Student: The target is an iron-sulfur cluster assembly accessory protein from a Gammaproteobacteria bacterium: MSSSSQPITLTESAARQVAESAAQADIKDTALRFAVEKLDSGQFRYAMGFDDVNNESDLRYQSQGIDIVVAPDSIDLLDGTVMDYVELDNGEKQFVFLNPNDPNYSPASSS

The starting binder is a nanobody, numbered sequentially rather than by an antibody scheme: DVQLVESGGGLVQPGGSLRLSCAASGRTFIFIQNGWFRQAPGKAREFVVAINFFGMQYDAVSLEGRFTISRDNAKNTVYLQINSLRPEDTAVYYCASSEGPRALFGEDAEDYDYWGQGTLVTVSS

A model of the two together, with the target as the first chain:
């Protein structure tokens, strides 16, 4: 069975916000690392940050001009995920993970 | 170098709210990971809530979302809003900061480089 070569991809909005955040912190030439953990409850939780570790087993690629790093453990859990940067009903903006593997994800419903 | 100073602790009644502040001086670090931990008398220090480089909050599941972290970059200050206070929330609250914008959940105290001296919150019974 073939594995996705890009388990998580970014929307243009998400990539723009990542780049802006890196510029504000004067962070250059650093890839964006994603991690995902499946809790005992079955819930997923996501982490991201700029990578300062060089692991040869990590999957590396680009999405929307952003260098991405994903550890082997996270590939299957993230497969098919799109990260977006959206405005919530209360006017706040945040990153969201649209992950079909996540039991709490429902793209056809806003509930 | 970097110094963190907590304030805003005090005596509160159950069901009340309190806002703690963590003022940073030295280098600018609020684009980095910040966290709040607490230690009740006779107990180990425990994770409360963290905010990562991108503004995503991670909180301890057992605290039922009663704790909210926020950040004011212009003032180099991190805040902890504590709602629906309970006697078991009595503890010294510590703010912590990491220099690196790592992809971490922020639950491990070993991931933080700088710590404040703490501020005491007492919830009367």
């Amino acid at each position: 069975m073939s594995s996705s070569s890009q388990p998580i991809t970014l929307t243009e909005s998400a990539a723009r916000q990542v780049a802006e955040s890196a510029a504000q912190a004067d962070i250059k030439d650093t890839a964006l690392r994603f991690a995902v953990e499946k809790l005992d409850s079955g819930q997923f939780r996501y982490a991201m940050g700029f990578d300062d570790v060089n692991n040869e087993s990590d999957l590396r690629y680009q999405s929307q001009g952003i260098d991405i790093v994903v550890a082997p453990d996270s590939i299957d859990l993230l497969d098919g995920t799109v990260m977006d940067y959206v405005e919530l009903d209360n006017g706040e903006k945040q990153f969201v993970f649209l992950n079909p593997n996540d039991p709490n994800y429902s793209p056809a419903s806003s509930s | 170098d970097v110094q963190l100073v907590e304030s805003g602790g005090g005596l509160v009644q159950p069901g009340g709210s309190l806002r703690l502040s963590c003022a940073a001086s030295g280098r600018t670090f609020i684009f980095i990971q910040n966290g709040w931990f607490r230690q009740a008398p006779g107990k180990a220090r425990e994770f409360v809530v963290a905010i990562n480089f991108f503004g995503m909050q991670y909180d301890a599941v057992s605290l039922e979302g009663r704790f909210t972290i926020s950040r004011d970059n212009a003032k180099n200050t991190v805040y902890l809003q504590i709602n629906s206070l309970r006697p078991e929330d009595t503890a010294v609250y510590y703010c912590a900061s990491s220099e690196g914008p790592r992809a971490l959940f922020g639950e491990d105290a070993e991931d933080y480089d700088y710590w404040g001296q703490g501020t005491l919150v007492t919830v009367s019974s």

How does it sit?

Tutor: Its CDR2 residues F53, F54 and M56 cover a hydrophobic patch around target M48 and F50, with binder Y58 alongside. In CDR3, P101 makes a backbone hydrogen bond with target F50, while R102 and E107 form salt bridges with target D52 and R45, respectively. Every structure, gain, loss and neutral effect here is computed, not measured.

Student: Binder F54 nestles among target V18, S21, L32, M48, F50 and F95, and binder F105 meets target E37 and R45 through A47. Does F54->Y/F105->Y reduce affinity?

Tutor: Yes, predicted affinity falls sharply. No reliable pose emerges, so contacts cannot explain it, though burying a hydroxyl may be costly.

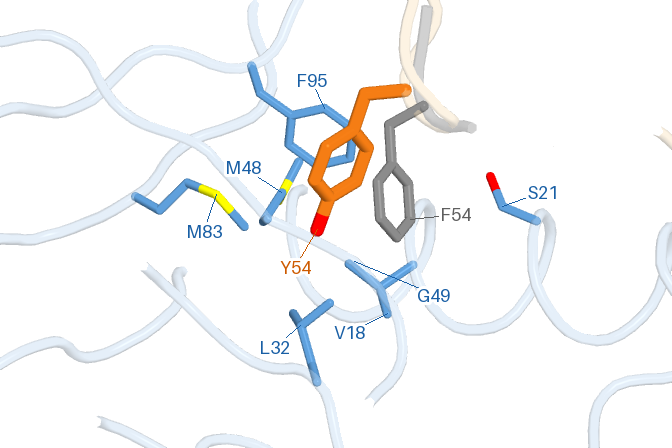
F54->Y is laid onto the starting pose near target V18, M48 and F95, with the old side chain gray, the new orange and target residues blue. Here and below, any dashes link polar atoms that lie close in one sampled model; a bond that most other predictions lack is treated as absent in the text.

Student: Binder F53 touches target S21, A25, I27 and F50, while binder L104 grazes target A47. Is F53->V/L104->I bad news for binding?

Tutor: No, good news: modelled binding rises, making this the current lead. V53 retains target S21, and I104 still grazes target A47. Binder P101 loses its hydrogen bond, but binder F29 reaches target A25 and D26, and binder I30 bonds backbone to backbone with target Q24. Perhaps the smaller valine lets CDR1 approach, though neither change is tested alone.

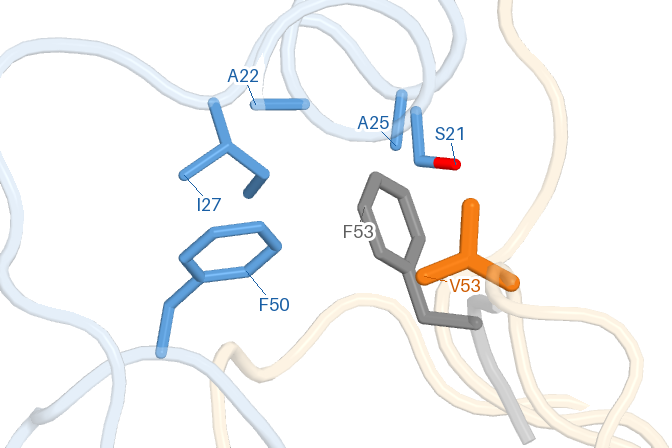
F53->V is shown beside target S21, A25, I27 and F50.

Student: Binder M56 touches target M48 and F97, and binder Y58 touches target A47. Sort M56->F/Y58->R: stronger, weaker or no change?

Tutor: No real change is predicted, so the current lead stays. F56 adds target F95, while R58 lies against target R45. Extra packing may offset repulsion between the arginines.

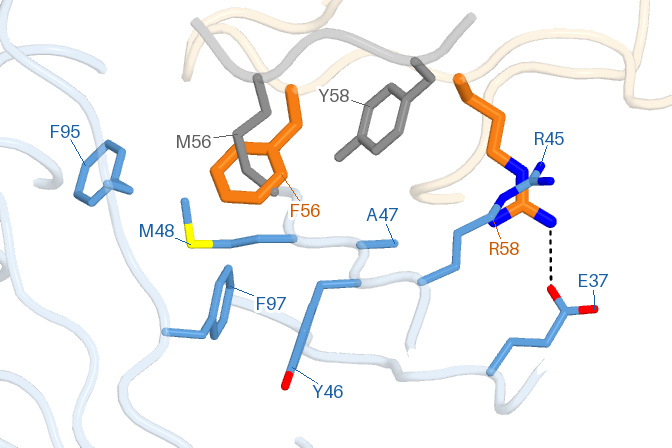
M56->F/Y58->R is shown with target R45, M48, F95 and F97.

Student: Binder F29 covers target Q24 through D26, and binder V53 meets target S21. Is F29->H/V53->L predicted to be the better binder?

Tutor: No, predicted worse. L53 reaches target A25 and F50, but H29 only brushes target A25, and binder I30 loses its hydrogen bond. A looser CDR1 may be responsible.

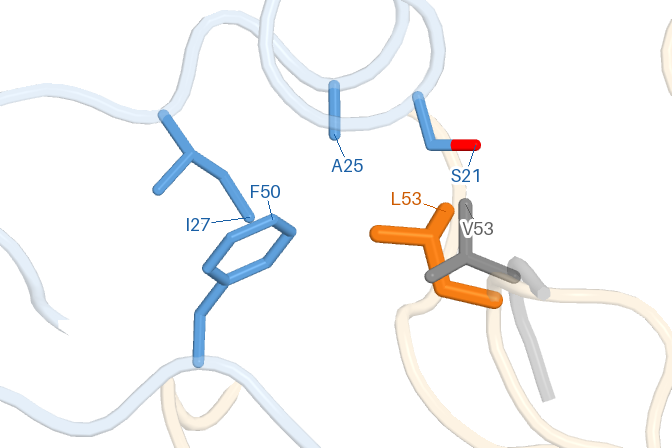
V53->L is shown near target S21, A25 and F50.

Student: Binder F54 still occupies the pocket around target M48 and F95, and binder Y58 rests on target A47. Which way does F54->L/Y58->R shift affinity?

Tutor: Upward, by prediction, and both changes join the current lead. L54 keeps target V18, M48, F50 and F95, trading S21 and L32 for G49. R58 sits against target R45, which loses its salt bridge to binder E107. Leucine may fit the pocket more comfortably, but its contribution cannot be separated from the arginine's.

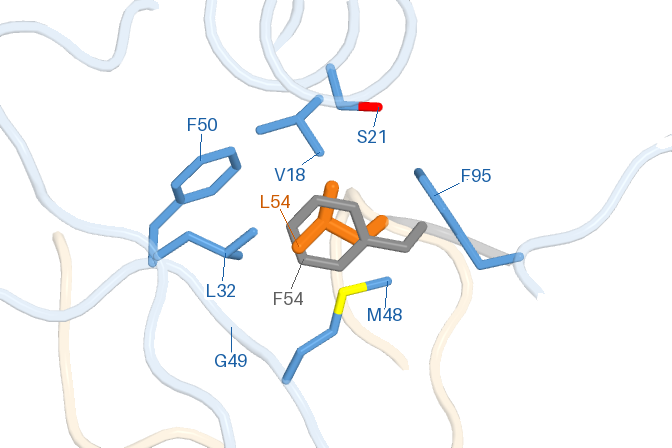
F54->L is shown among target V18, M48, G49, F50 and F95.

Student: Binder F29 lies on target A25 and D26, and binder I32 on target I27 and F50. If the current lead acquires F29->G/I32->L, where does binding move?

Tutor: Downward, the prediction says. L32 keeps the same partners, while G29 merely skims target Q24. Removing the ring probably sacrifices packing, and glycine may loosen the loop.

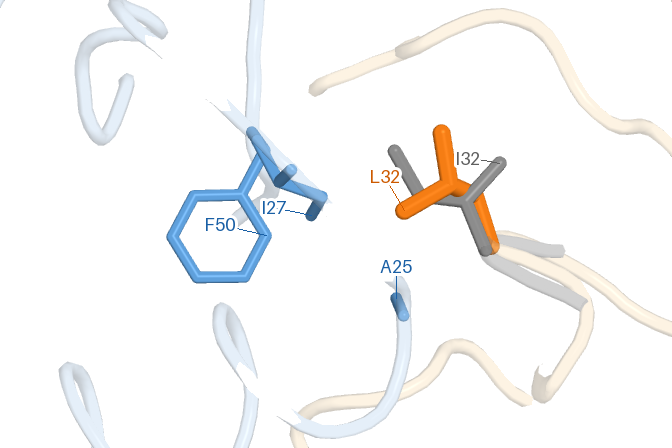
I32->L is shown with target A25, I27 and F50.

Student: Binder V53 now touches target S21, A25 and F50, beside binder L54 in the pocket. Does V53->N/L54->F reduce affinity?

Tutor: Yes, computed affinity drops greatly. F54 regains target S21 and L32, but N53 hardly engages, binder F29 loses its packing, and binder R27 loses a hydrogen bond to the backbone of target A25. A polar amide probably suits this greasy spot poorly.

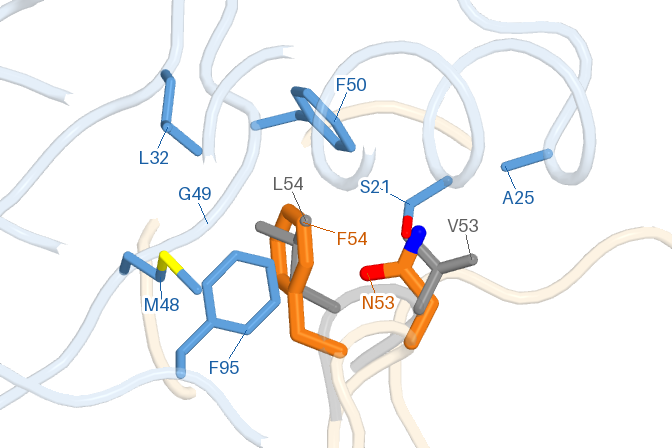
V53->N/L54->F is shown among target S21, A25, M48 and F50.

Student: Binder I32 leans on target I27 and F50, and binder L54 on target V18, M48 through F50, and F95. Is I32->L/L54->M bad news?

Tutor: Yes, predicted binding suffers badly. L32 loses target F50, M54 swaps target G49 for target L32, and binder R27's bond disappears. Both remain hydrophobic, which suggests that shape matters too.

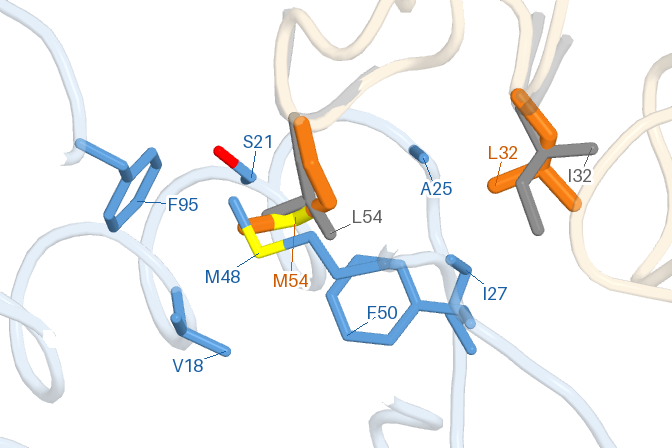
I32->L/L54->M is shown with target V18, I27, M48 and F50.

Student: Binder F29 and V53 both touch target A25, and also reach target D26 and F50, respectively. Where does F29->Y/V53->A belong: stronger, weaker or unchanged?

Tutor: Much weaker, as modelled. Y29 finds no stable contact, A53 keeps only target F50, and binder R27 and I30 lose their hydrogen bonds. Alanine may be too small to support this edge of the interface.

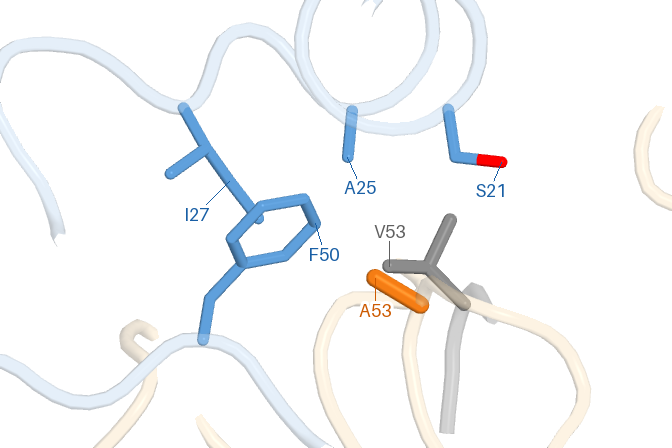
V53->A is shown beside target S21, A25 and F50.

Student: Binder V53 sits between target S21, A25 and F50, while binder I104 now spans target R33 through A35, A47 and M48. Is V53->H/I104->Y predicted to bind better?

Tutor: No, predicted far worse. H53 loses target A25, Y104 loses target F34 and M48, and binder R27 and F29 let go. The rings may fit poorly where compact, branched side chains sit.

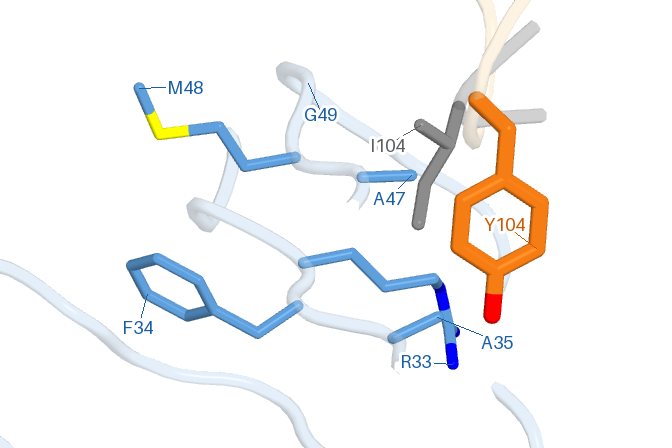
I104->Y is shown against target R33, A35, A47 and M48.

Student: Binder P101 touches target T30 and F50 through D52, sharing F50 with binder V53. Which way does V53->Q/P101->V shift affinity?

Tutor: Downward; affinity is expected to drop. Q53 keeps only target F50, and V101 touches target I27 and F50. Binder D59 gains a hydrogen bond to target R45, but that apparently cannot offset the losses, which include binder R27 and F29 contacts.

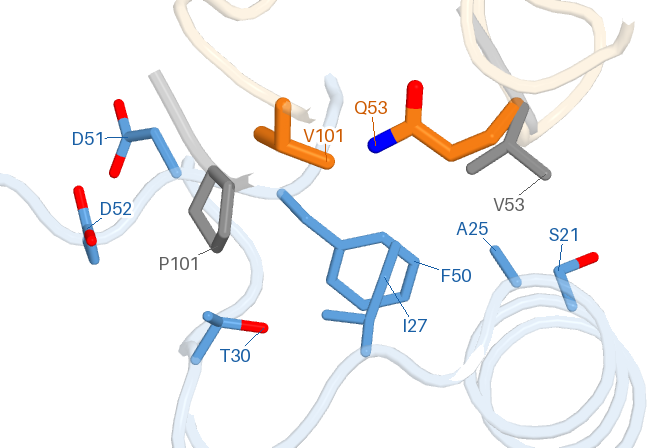
V53->Q/P101->V is shown with target A25, I27, T30 and F50.

Student: Binder I32 contacts target I27 and F50, while binder R102 now just brushes target F50 and D51. With I32->L/R102->Y, where would binding move?

Tutor: Steeply downward, by prediction. There is no trustworthy pose, so the cause remains unclear.

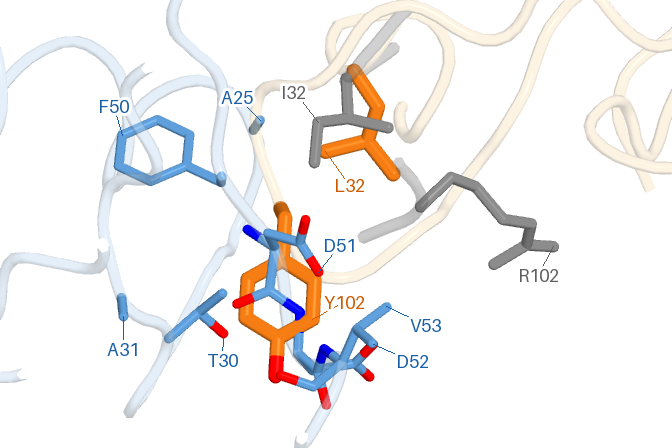
I32->L/R102->Y is laid onto the current lead's pose near target F50, D51 and D52.

Student: Binder F29 covers target A25 and D26, and binder I32 meets target I27 and F50. Does F29->Y/I32->F reduce affinity?

Tutor: Yes, modelled affinity decreases. Both new rings keep those partners, and only binder R27's hydrogen bond goes. Extra bulk might nudge CDR1, but the contacts explain little.

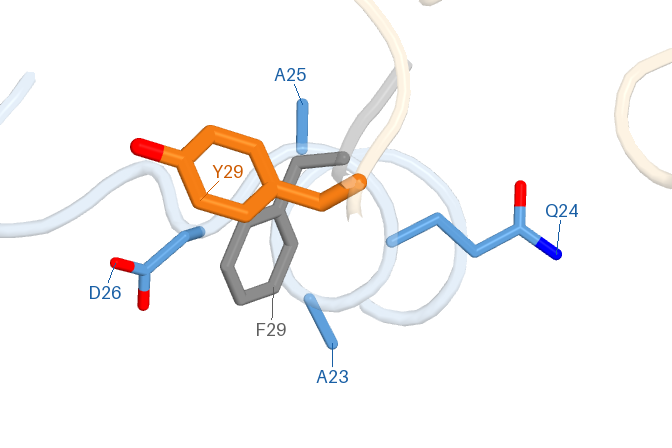
F29->Y is shown beside target Q24, A25 and D26.

Student: Binder M56 touches target A47, M48 and F97, and binder F29 still rests on target A25 and D26. Is F29->V/M56->L bad news?

Tutor: Yes, computed binding suffers heavily. V29 has no lasting contact, L56 loses target A47, and binder R27 and I30 lose their bonds. The shorter side chains may lack the necessary reach.

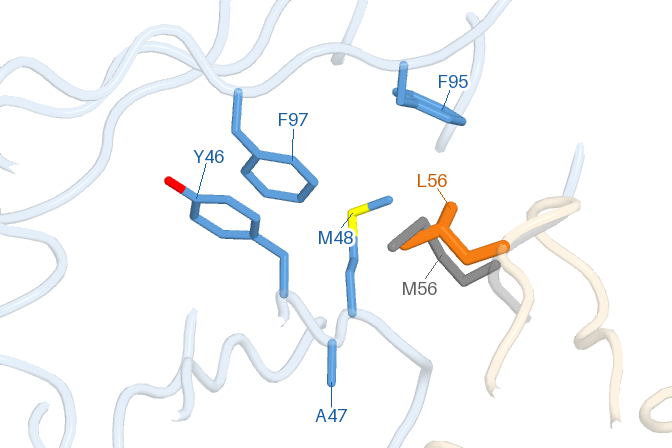
M56->L is shown with target A47, M48 and F97.

Student: Binder R58 lies against target R45, and binder P101 against target T30 and F50 through D52. Sort R58->L/P101->F: stronger, weaker or no change?

Tutor: A far weaker binder is predicted. L58 still touches target R45, binder E107 regains its salt bridge, and F101 adds target I27. Yet binder R27 and F29 disengage, so the large ring may displace CDR1, outweighing any relief of charge repulsion.

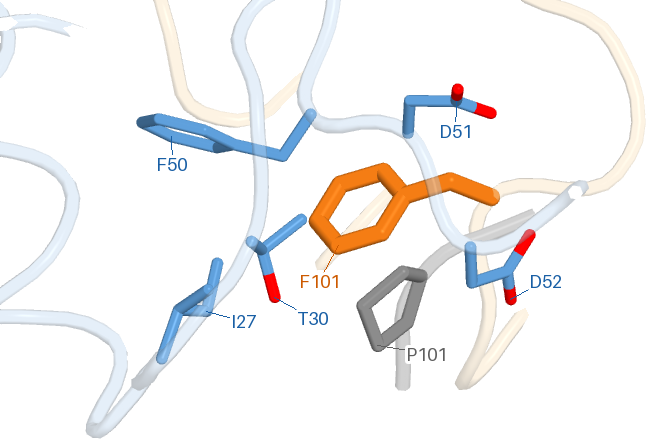
P101->F is shown among target I27, T30, F50 and D52.

Student: Binder P101 sits by target T30 and F50 through D52, and binder I104 across the target strands bearing F34 and M48. Is P101->W/I104->V predicted to be better?

Tutor: No, predicted much worse. W101 trades target T30 and D52 for R33 and G49, while V104 loses target F34 and A35. Both CDR1 hydrogen bonds vanish. Too much bulk at one position and too little at the other may unseat the binder.

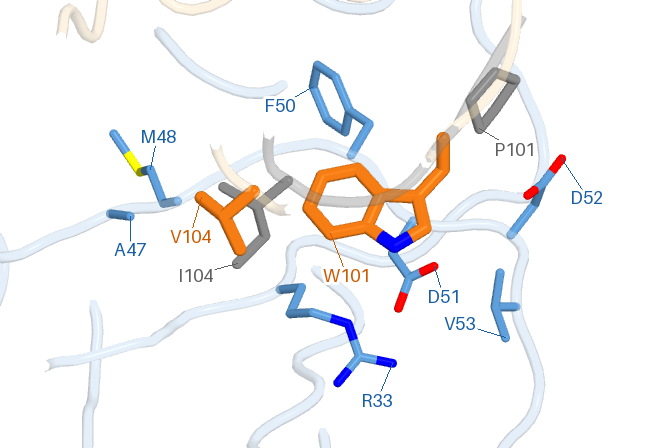
P101->W/I104->V is shown with target R33, A47, M48 and F50.

Student: Which design is best overall?

Tutor: The one carrying F53->V/F54->L/Y58->R/L104->I, predicted to bind far better than the start, with moderate confidence in its interface: DVQLVESGGGLVQPGGSLRLSCAASGRTFIFIQNGWFRQAPGKAREFVVAINVLGMQRDAVSLEGRFTISRDNAKNTVYLQINSLRPEDTAVYYCASSEGPRAIFGEDAEDYDYWGQGTLVTVSS

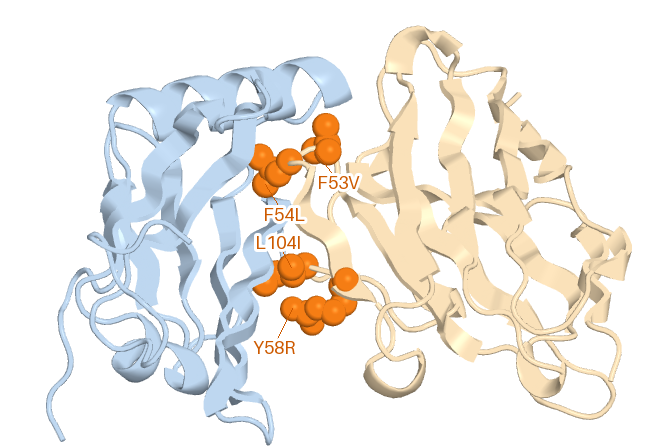
The final complex shows the target in pale blue and the binder in pale orange, with side chains that differ from the start as orange spheres.

Student: So what does this target want from a binder?

Tutor: The predictions favor closely fitted hydrophobic side chains around target M48 and F50: binder V53 and L54, the longer M56, and I104 across the strands. They also favor a compact P101 and a CDR1 seated by target Q24 through I27, with binder F29 and I32 packing and R27 and I30 hydrogen bonding. Binder R58 is tolerated beside target R45, without clear evidence that it helps.

Because the changes come in pairs, each preference is an inference. Still, the predictions argue against polar or very small residues at binder position 53, large rings at 101, and replacing F29 or I32. Above all, they disfavor gaining local contacts at the expense of CDR1's hold on the target.